# Shaping a minibinder for Acaryochloris GroES

The target, the co-chaperone GroES from Acaryochloris: MTTLALNVSTVSPLGDRVFLKVSKAEEKTAGGILMPDIAREKPQIGEVVSVGLGKRQDDGSNIPMDIQKGDQVLYSKFSGTDIKLGNEDYVLVGEQDLLAVIG

The starting binder, 92 residues long: SEEERELRRGLERFPRRYERFPRGRLIRIPRNPRDPELGDLAIMLVIYAYLFRYYLNRAGGSDELMRKAREYRREASRSLREVEERIRRLEQ

Computed backbone of the complex, before any changes:
């Protein structure tokens, strides 16, 4: 029973991009919905799988990323690229699409 | 707009440890063991503020989009008041 599996943790986003695993609020709680389904445009919660090195500046330095692998974030999927692997949904977004870090 | 500035000021008070607007730093929603629901309220506040701004910026004279923007403004304002009340209690 050996399977070849994609290791999503080896995805290395370029620049200030962030690779997220999408969370569904209904799957997170047994007692109810953490985030109501208010609108299609509402921000979503995701877990950071990997982060880019950060945006490169004119002086050769990189602006450090404000997040790290394992963080839970609230993000806008408006500009993101959806990626579906098996039964898991992922999205590639820019750091500017992140709204907040949870916890 | 005046509505956006008012809401932004409220958001800045709630995520007191972090500033997002200068240099792209993210607002950090706190985990407070004395009030676990505060985090959920803060998440809802950020969502409603985002949706208010989203529809407001796209309204372009549309009565429907303005109505949605105003609805989310009311929800954001209510959430902000609840967040402020909980923060006040924690500071006592």
């Amino acid at each position: 029973m050996t399977t070849l599996a994609l290791n999503v943790s080896t995805v290395s986003p370029l620049g200030d991009r962030v690779f997220l695993k999408v969370s569904k609020a209904e799957e997170k709680t047994a007692g109810g919905i953490l985030m109501p389904d208010i609108a299609r445009e509402k921000p979503q919660i995701g877990e950071v799988v990997s982060v880019g090195l950060g945006k490169r500046q004119d002086d050769g330095s990189n602006i450090p990323m404000d997040i790290q692998k394992g963080d839970q974030v609230l993000y806008s999927k408006f500009s993101g690229t959806d990626i579906k692997l098996g039964n898991e949904d992922y999205v590639l977004v820019g750091e500017q699409d992140l709204l907040a870090v949870i916890g | 707009s005046e509505e956006e500035r008012e809401l932004r000021r409220g958001l800045e008070r709630f995520p007191r440890r972090y500033e997002r607007f200068p240099r792209g730093r993210l607002i950090r929603i706190p985990r407070n063991p004395r009030d676990p629901e505060l985090g959920d309220l803060a998440i809802m506040l950020v969502i409603y503020a985002y949706l208010f701004r989203y529809y407001l910026n796209r309204a372009g004279g549309s009565d429907e989009l303005m109505r949605k923007a105003r609805e989310y403004r009311r929800e954001a304002s209510r959430s902000l008041r609840e967040v402020e009340e909980r923060i006040r209690r924690l500071e006592q």

The site includes the target's C-terminal strand, L99 to I102, and its loops around E41, P43, S76 and F78. A binder loop pairs with the strand, while helices 2 and 3 meet the neighboring surface. All structures and binding effects here are computed, not measured, and may be mistaken.

Each variant is made from and compared with the template, the best design so far. Residues belong to the binder unless marked as the target's.

## The strand-pairing loop and helix 2

R28 touches target V101, I29 touches target A100 and I102 and pairs its backbone with target V101 and G103, and R20 has no steady contact. Is R20H/R28V/I29Q likely to make the binder stickier?

No, likely far less sticky, and no reliable binding arrangement emerges. Polar glutamine may suit the hydrophobic strand poorly, though the mutations are not tested separately.

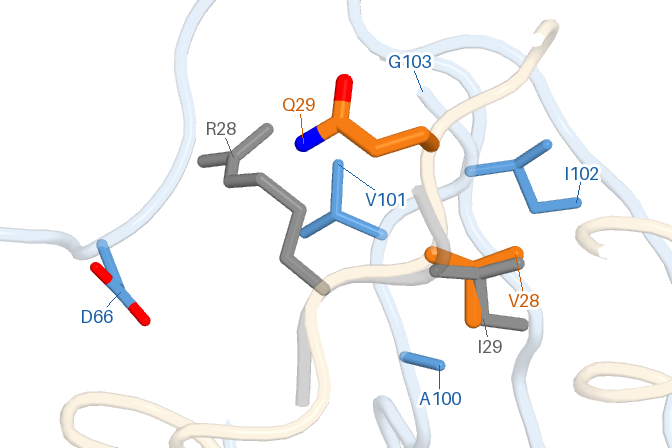
R28V/I29Q laid onto the template's pose near target A100 to G103, with old side chains gray, new ones orange and target residues blue. Dashes in these pictures mark polar contacts in a single prediction; the text goes by what most predictions agree on, which may be fewer bonds.

I27 forms a backbone hydrogen bond with target V101, while Y50 touches target P43 and L99 and hydrogen-bonds to target S76. Is the predicted effect of I27P/Y50D on affinity positive, negative or null?

Positive, and this variant becomes the template. The binder shifts, with P27 keeping the backbone bond and adding contact with target L99 and A100, and D50 still bonding to target S76. Proline may stiffen the loop, and aspartate may offer the hydrogen bond with less bulk.

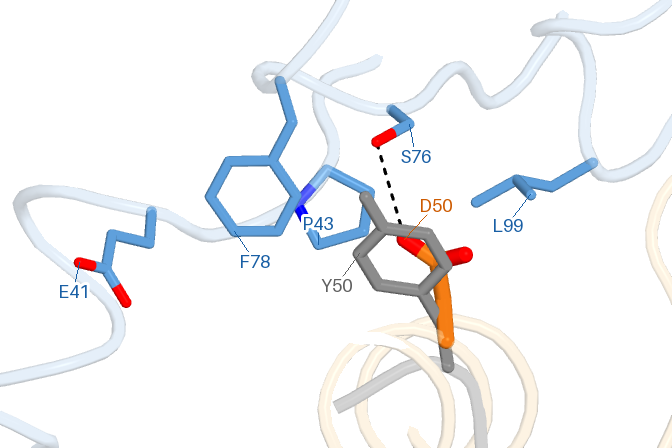
Y50D beside target P43, S76 and L99.

In this template, M44 and I47 lack steady contacts, and L51 touches target I38 and F78. Is M44L/I47S/L51F expected to bind less or more avidly?

More avidly, and all three mutations carry forward. The binder shifts again: L44 and S47 reach target P43, F51 lies against target E41, K42 and K77, and E71 forms a salt bridge with target R40. A smaller residue at 47 may let the helix settle, while phenylalanine may cover the hydrocarbon stems of its charged neighbors.

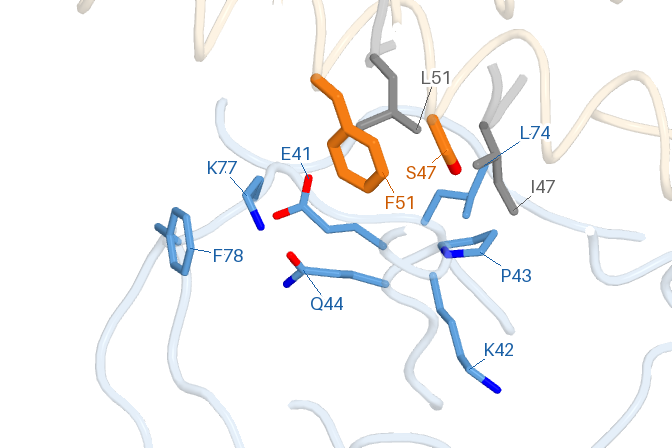
I47S/L51F near target E41, K42, P43 and K77.

## Helices 2 and 3 against the target's loops

D40 hydrogen-bonds to target T29 and the backbone of target I33, Y54 rests on target F78, and R25 grazes target D66. Would R25H/D40V/Y54V be expected to bind more weakly than the template, or more strongly?

Far more weakly, most likely, as the binder can no longer be placed with confidence. Valine cannot make aspartate's side-chain hydrogen bonds, which is one plausible cause.

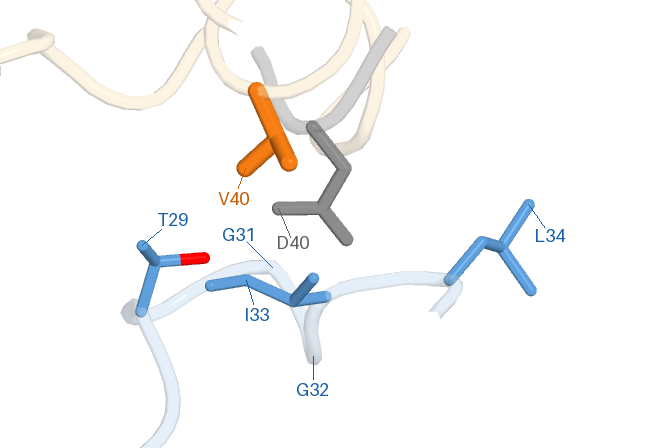
D40V laid onto the template's pose beside target T29, G31, G32 and I33.

Y55 and Y72 both hydrogen-bond to target E41, and Y55 also touches target K77. Which direction does predicted binding move with Y55F/Y72W?

Sharply downward, leaving no dependable complex. Both replacements are aromatic but lack the hydroxyl, suggesting that the target's glutamate needs well-placed hydrogen-bond donors.

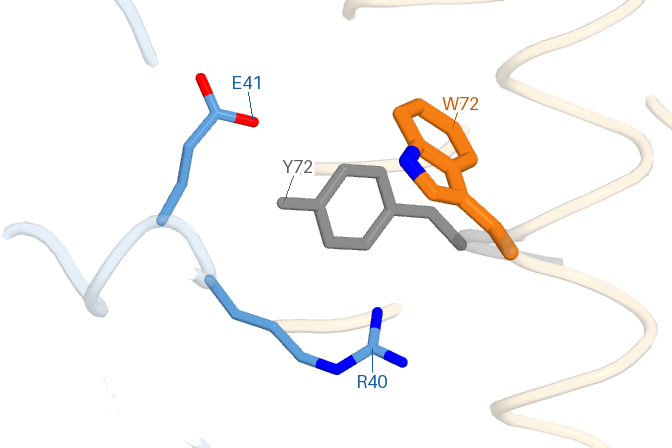
Y72W laid onto the template's pose beside target R40 and E41.

Y54 sits against target F78, while R23 has no lasting contact. Is R23Y/Y54R likely to make the binder stickier?

No, likely much less sticky, and its placement becomes uncertain. Arginine at 54 might be repelled by nearby target K77, though R23Y could also contribute.

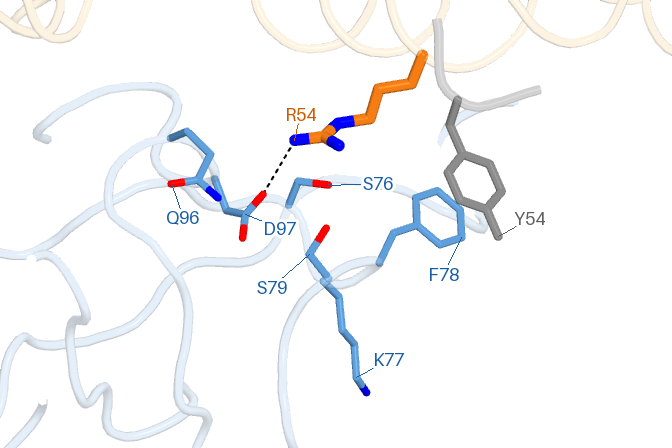
Y54R near target S76, K77 and F78.

R17 hydrogen-bonds to the backbone of target E95 and Q96, D50 bonds to target S76 and the backbone of target K77, and F51 touches target E41, K42 and K77. Is the computed effect of R17N/D50M/F51W on affinity positive, negative or null?

Strongly negative, with no trustworthy bound structure. Methionine cannot replace aspartate's bonds, and tryptophan may be too large for its place.

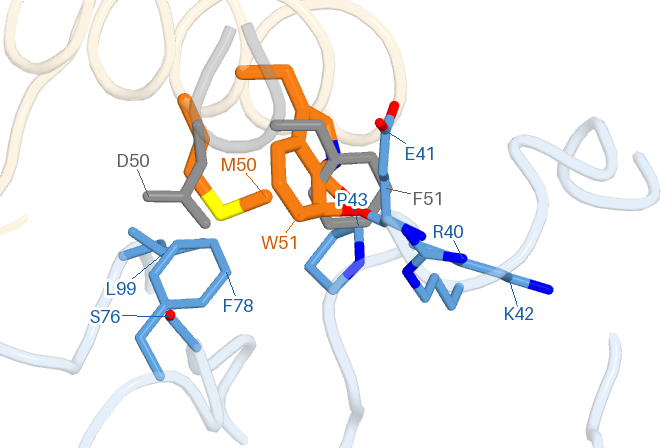
D50M/F51W near target E41, K42, S76 and L99.

S47 touches target P43, and D50 touches target L99 while bonding to target S76 and K77. Is S47I/D50W predicted to bind less or more avidly?

Far less avidly. I47 meets target M35 and P43, and W50 keeps only target L99. The binder shifts, and F51 loses target E41 and K77. The added bulk probably displaces the helix just as its polar anchor disappears.

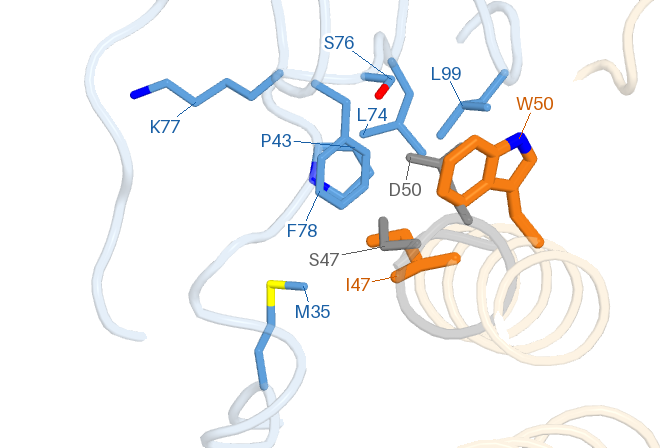
S47I/D50W near target M35, P43, S76 and L99.

## The C-terminal strand and the patch around target F78

I29 touches target A100 and pairs with the backbone of target V101 and G103, while Y54 meets target F78. Is I29G/Y54I predicted to bind more weakly or more strongly?

Much more weakly, most likely, and no convincing placement is found. Glycine can still form backbone bonds, but its flexibility and missing side chain may loosen the pairing. The role of Y54I is unresolved.

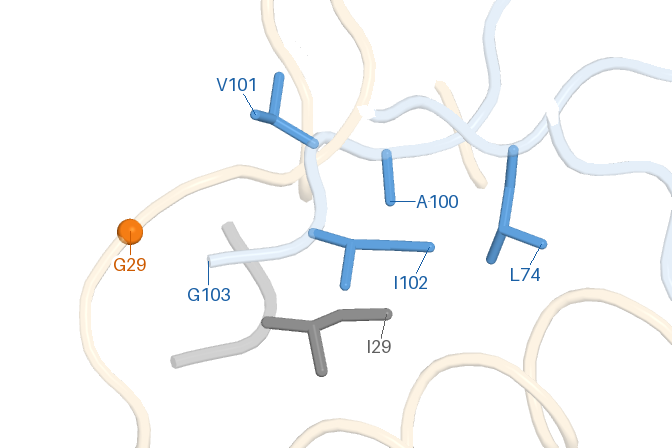
I29G laid onto the template's pose beside target A100 to G103.

Y18 brushes target Q96, F51 lies against target E41, K42 and K77, and Y55 hydrogen-bonds to target E41. Which direction does modelled binding move with Y18F/F51Y/Y55F?

Downward. Y51 touches target K77 and F78, while F18 and F55 hold no steady contact, and E71 and E75 lose their salt bridges to target R40. This second setback involving Y55F again suggests that the hydroxyl matters, without isolating it.

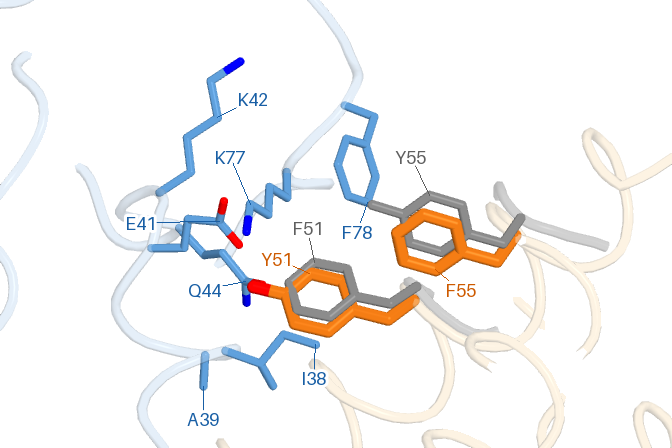
F51Y/Y55F near target E41, K42, K77 and F78.

P30 and L45 make no regular contact, and Y54 leans on target F78. Is P30E/L45A/Y54V likely to make the binder stickier?

Yes, likely stickier, and this becomes the template. V54 touches target K77 and F78, Y55 and R58 also reach target F78, E30 grazes target G103, and A45 stays out of contact. The smaller valine may make room for its neighbors. Its presence here suggests that the earlier R25H/D40V/Y54V loss owes more to the other two mutations.

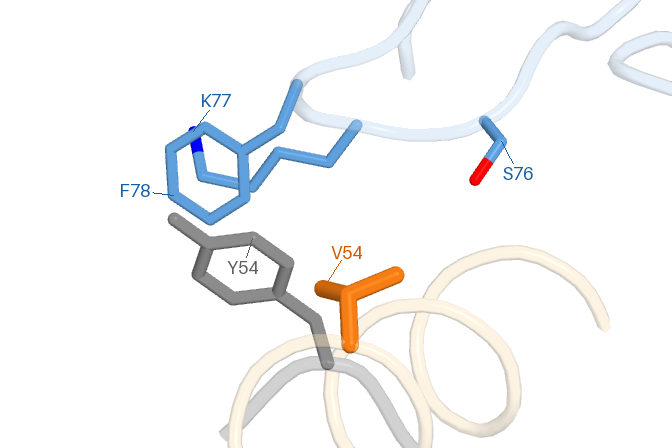
Y54V beside target S76, K77 and F78.

L44 touches target P43, D50 bonds to target S76 and K77, and G24 has no steady partner. Is the predicted effect of G24A/L44Q/D50A on affinity positive, negative or null?

Strongly negative. A50 touches target F78 and L99 without hydrogen bonding, and Q44 only skims target I33. The binder shifts, and D40 loses its bonds to the backbone of target G31 and G32. Small and large replacements for D50 both accompany losses, so its polar bonds probably matter beyond its size.

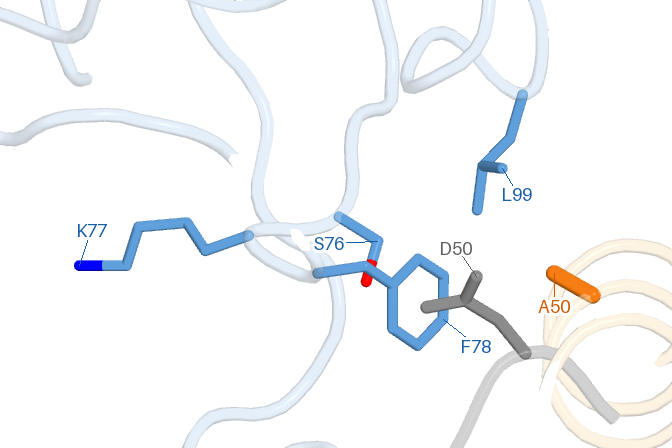
D50A beside target S76, K77, F78 and L99.

P27 and I29 both touch target A100 and bond to the backbone of target V101, while E30 just reaches target G103. Is P27I/I29E/E30Y expected to bind less or more avidly?

Far less avidly, with no clear binding arrangement. The loop loses proline's rigidity and puts a charge against a hydrophobic strand, and either could be costly.

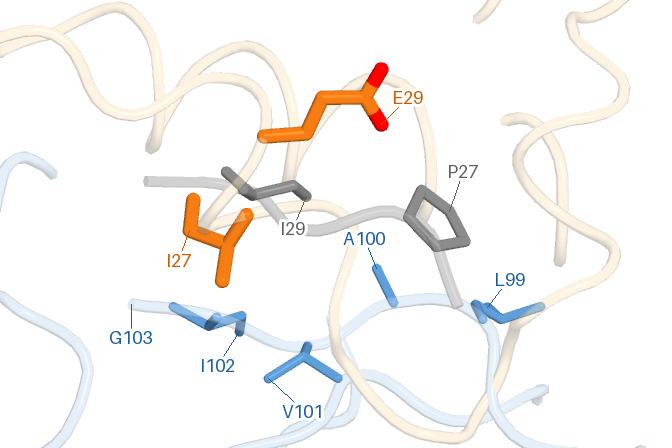
P27I/I29E laid onto the template's pose beside target L99 to G103.

## The helical face and its periphery

E30 grazes target G103, F51 covers target E41, K42 and K77, and R58 touches target F78. Would E30D/F51L/R58N be expected to bind more weakly or more strongly?

Far more weakly, most likely. D30 keeps the glancing contact, but L51 misses target K42, N58 has no steady partner, and D50 loses its bond to the backbone of target K77. The smaller side chains may support this end of helix 2 less well.

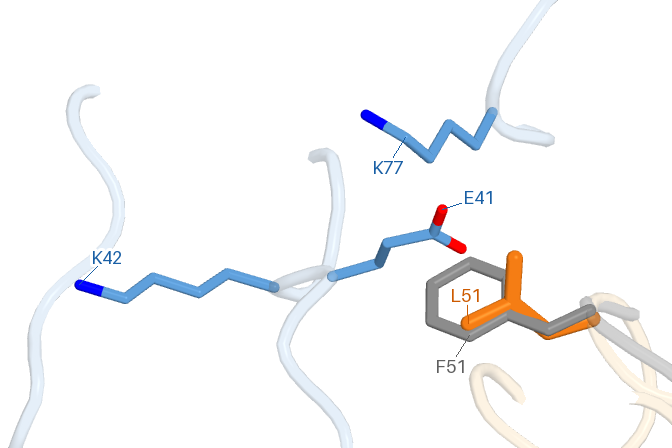
F51L beside target E41, K42 and K77.

E12 in helix 1, like G39 and A45 in helix 2, has no steady target contact. Which direction does predicted binding move with E12R/G39A/A45L?

Nowhere; it stays about flat, and the template is kept. The new residues also lack steady contacts, which probably explains the tolerance, although D40 loses its bond to the backbone of target G31.

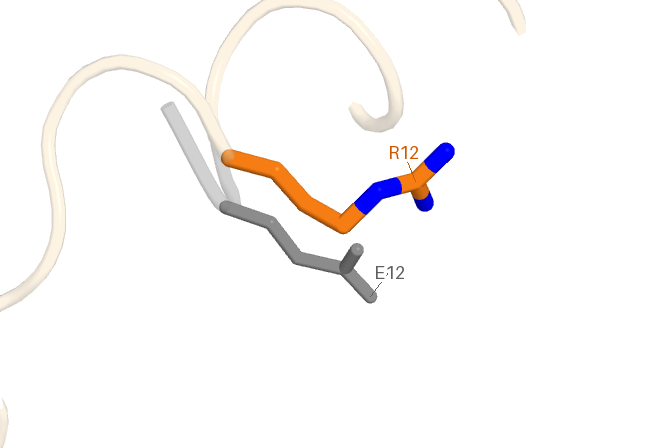
E12R, with no target residue close enough to draw.

I43 touches target P43, L74 and I102, F51 meets target E41, K42 and K77, and K68 forms a salt bridge with target E41. Is I43F/F51H/K68N likely to make the binder stickier?

No, likely far less sticky. F43 reaches target T29, M35, I45 and L74, but positions 43, 44 and 47 all lose target P43. H51 keeps only target K77, and N68 makes no steady contact. A poorer grip on target E41 and P43 plausibly outweighs the new contacts.

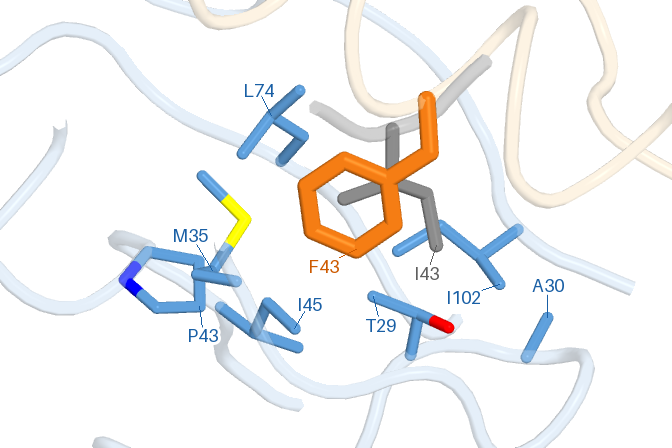
I43F among target M35, P43, I45, L74 and I102.

## The whole interface

The best design carries I27P/P30E/M44L/L45A/I47S/Y50D/L51F/Y54V and is predicted to bind far better than the start, with a confidently modelled interface.

Its sequence: SEEERELRRGLERFPRRYERFPRGRLPRIERNPRDPELGDLAILAVSYADFFRVYLNRAGGSDELMRKAREYRREASRSLREVEERIRRLEQ

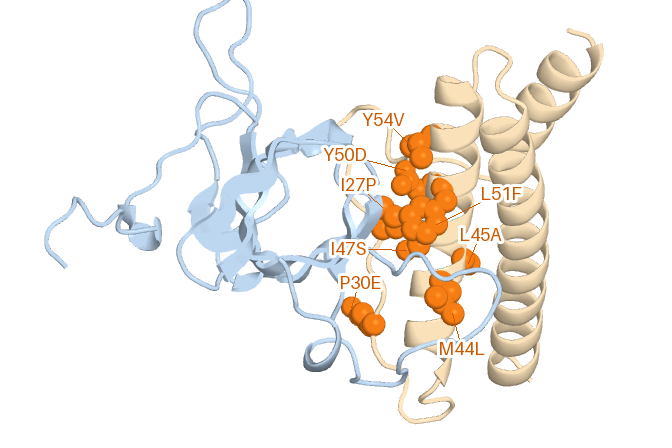
The final complex, with the target pale blue, the binder pale orange and side chains that differ from the start as orange spheres.

What does this target want from a binder? Because the mutations come in groups, single-position preferences are inferences. Along the target's C-terminal strand, the predictions favor backbone pairing supported by nonpolar L26, P27 and I29. On helix 2, they favor aliphatic I43 and L44 and small S47 around target P43, flanked by hydrogen-bonding aspartates at 40 and 50. Farther along, they favor phenylalanine at 51, compact V54 and long R58 by target F78, and Y55, Y72 and K68 as polar partners for target E41.

They disfavor polar residues or glycine at 29, nonpolar replacements for either aspartate, extra bulk at 43 or 47, and loss of the tyrosine hydroxyls facing target E41.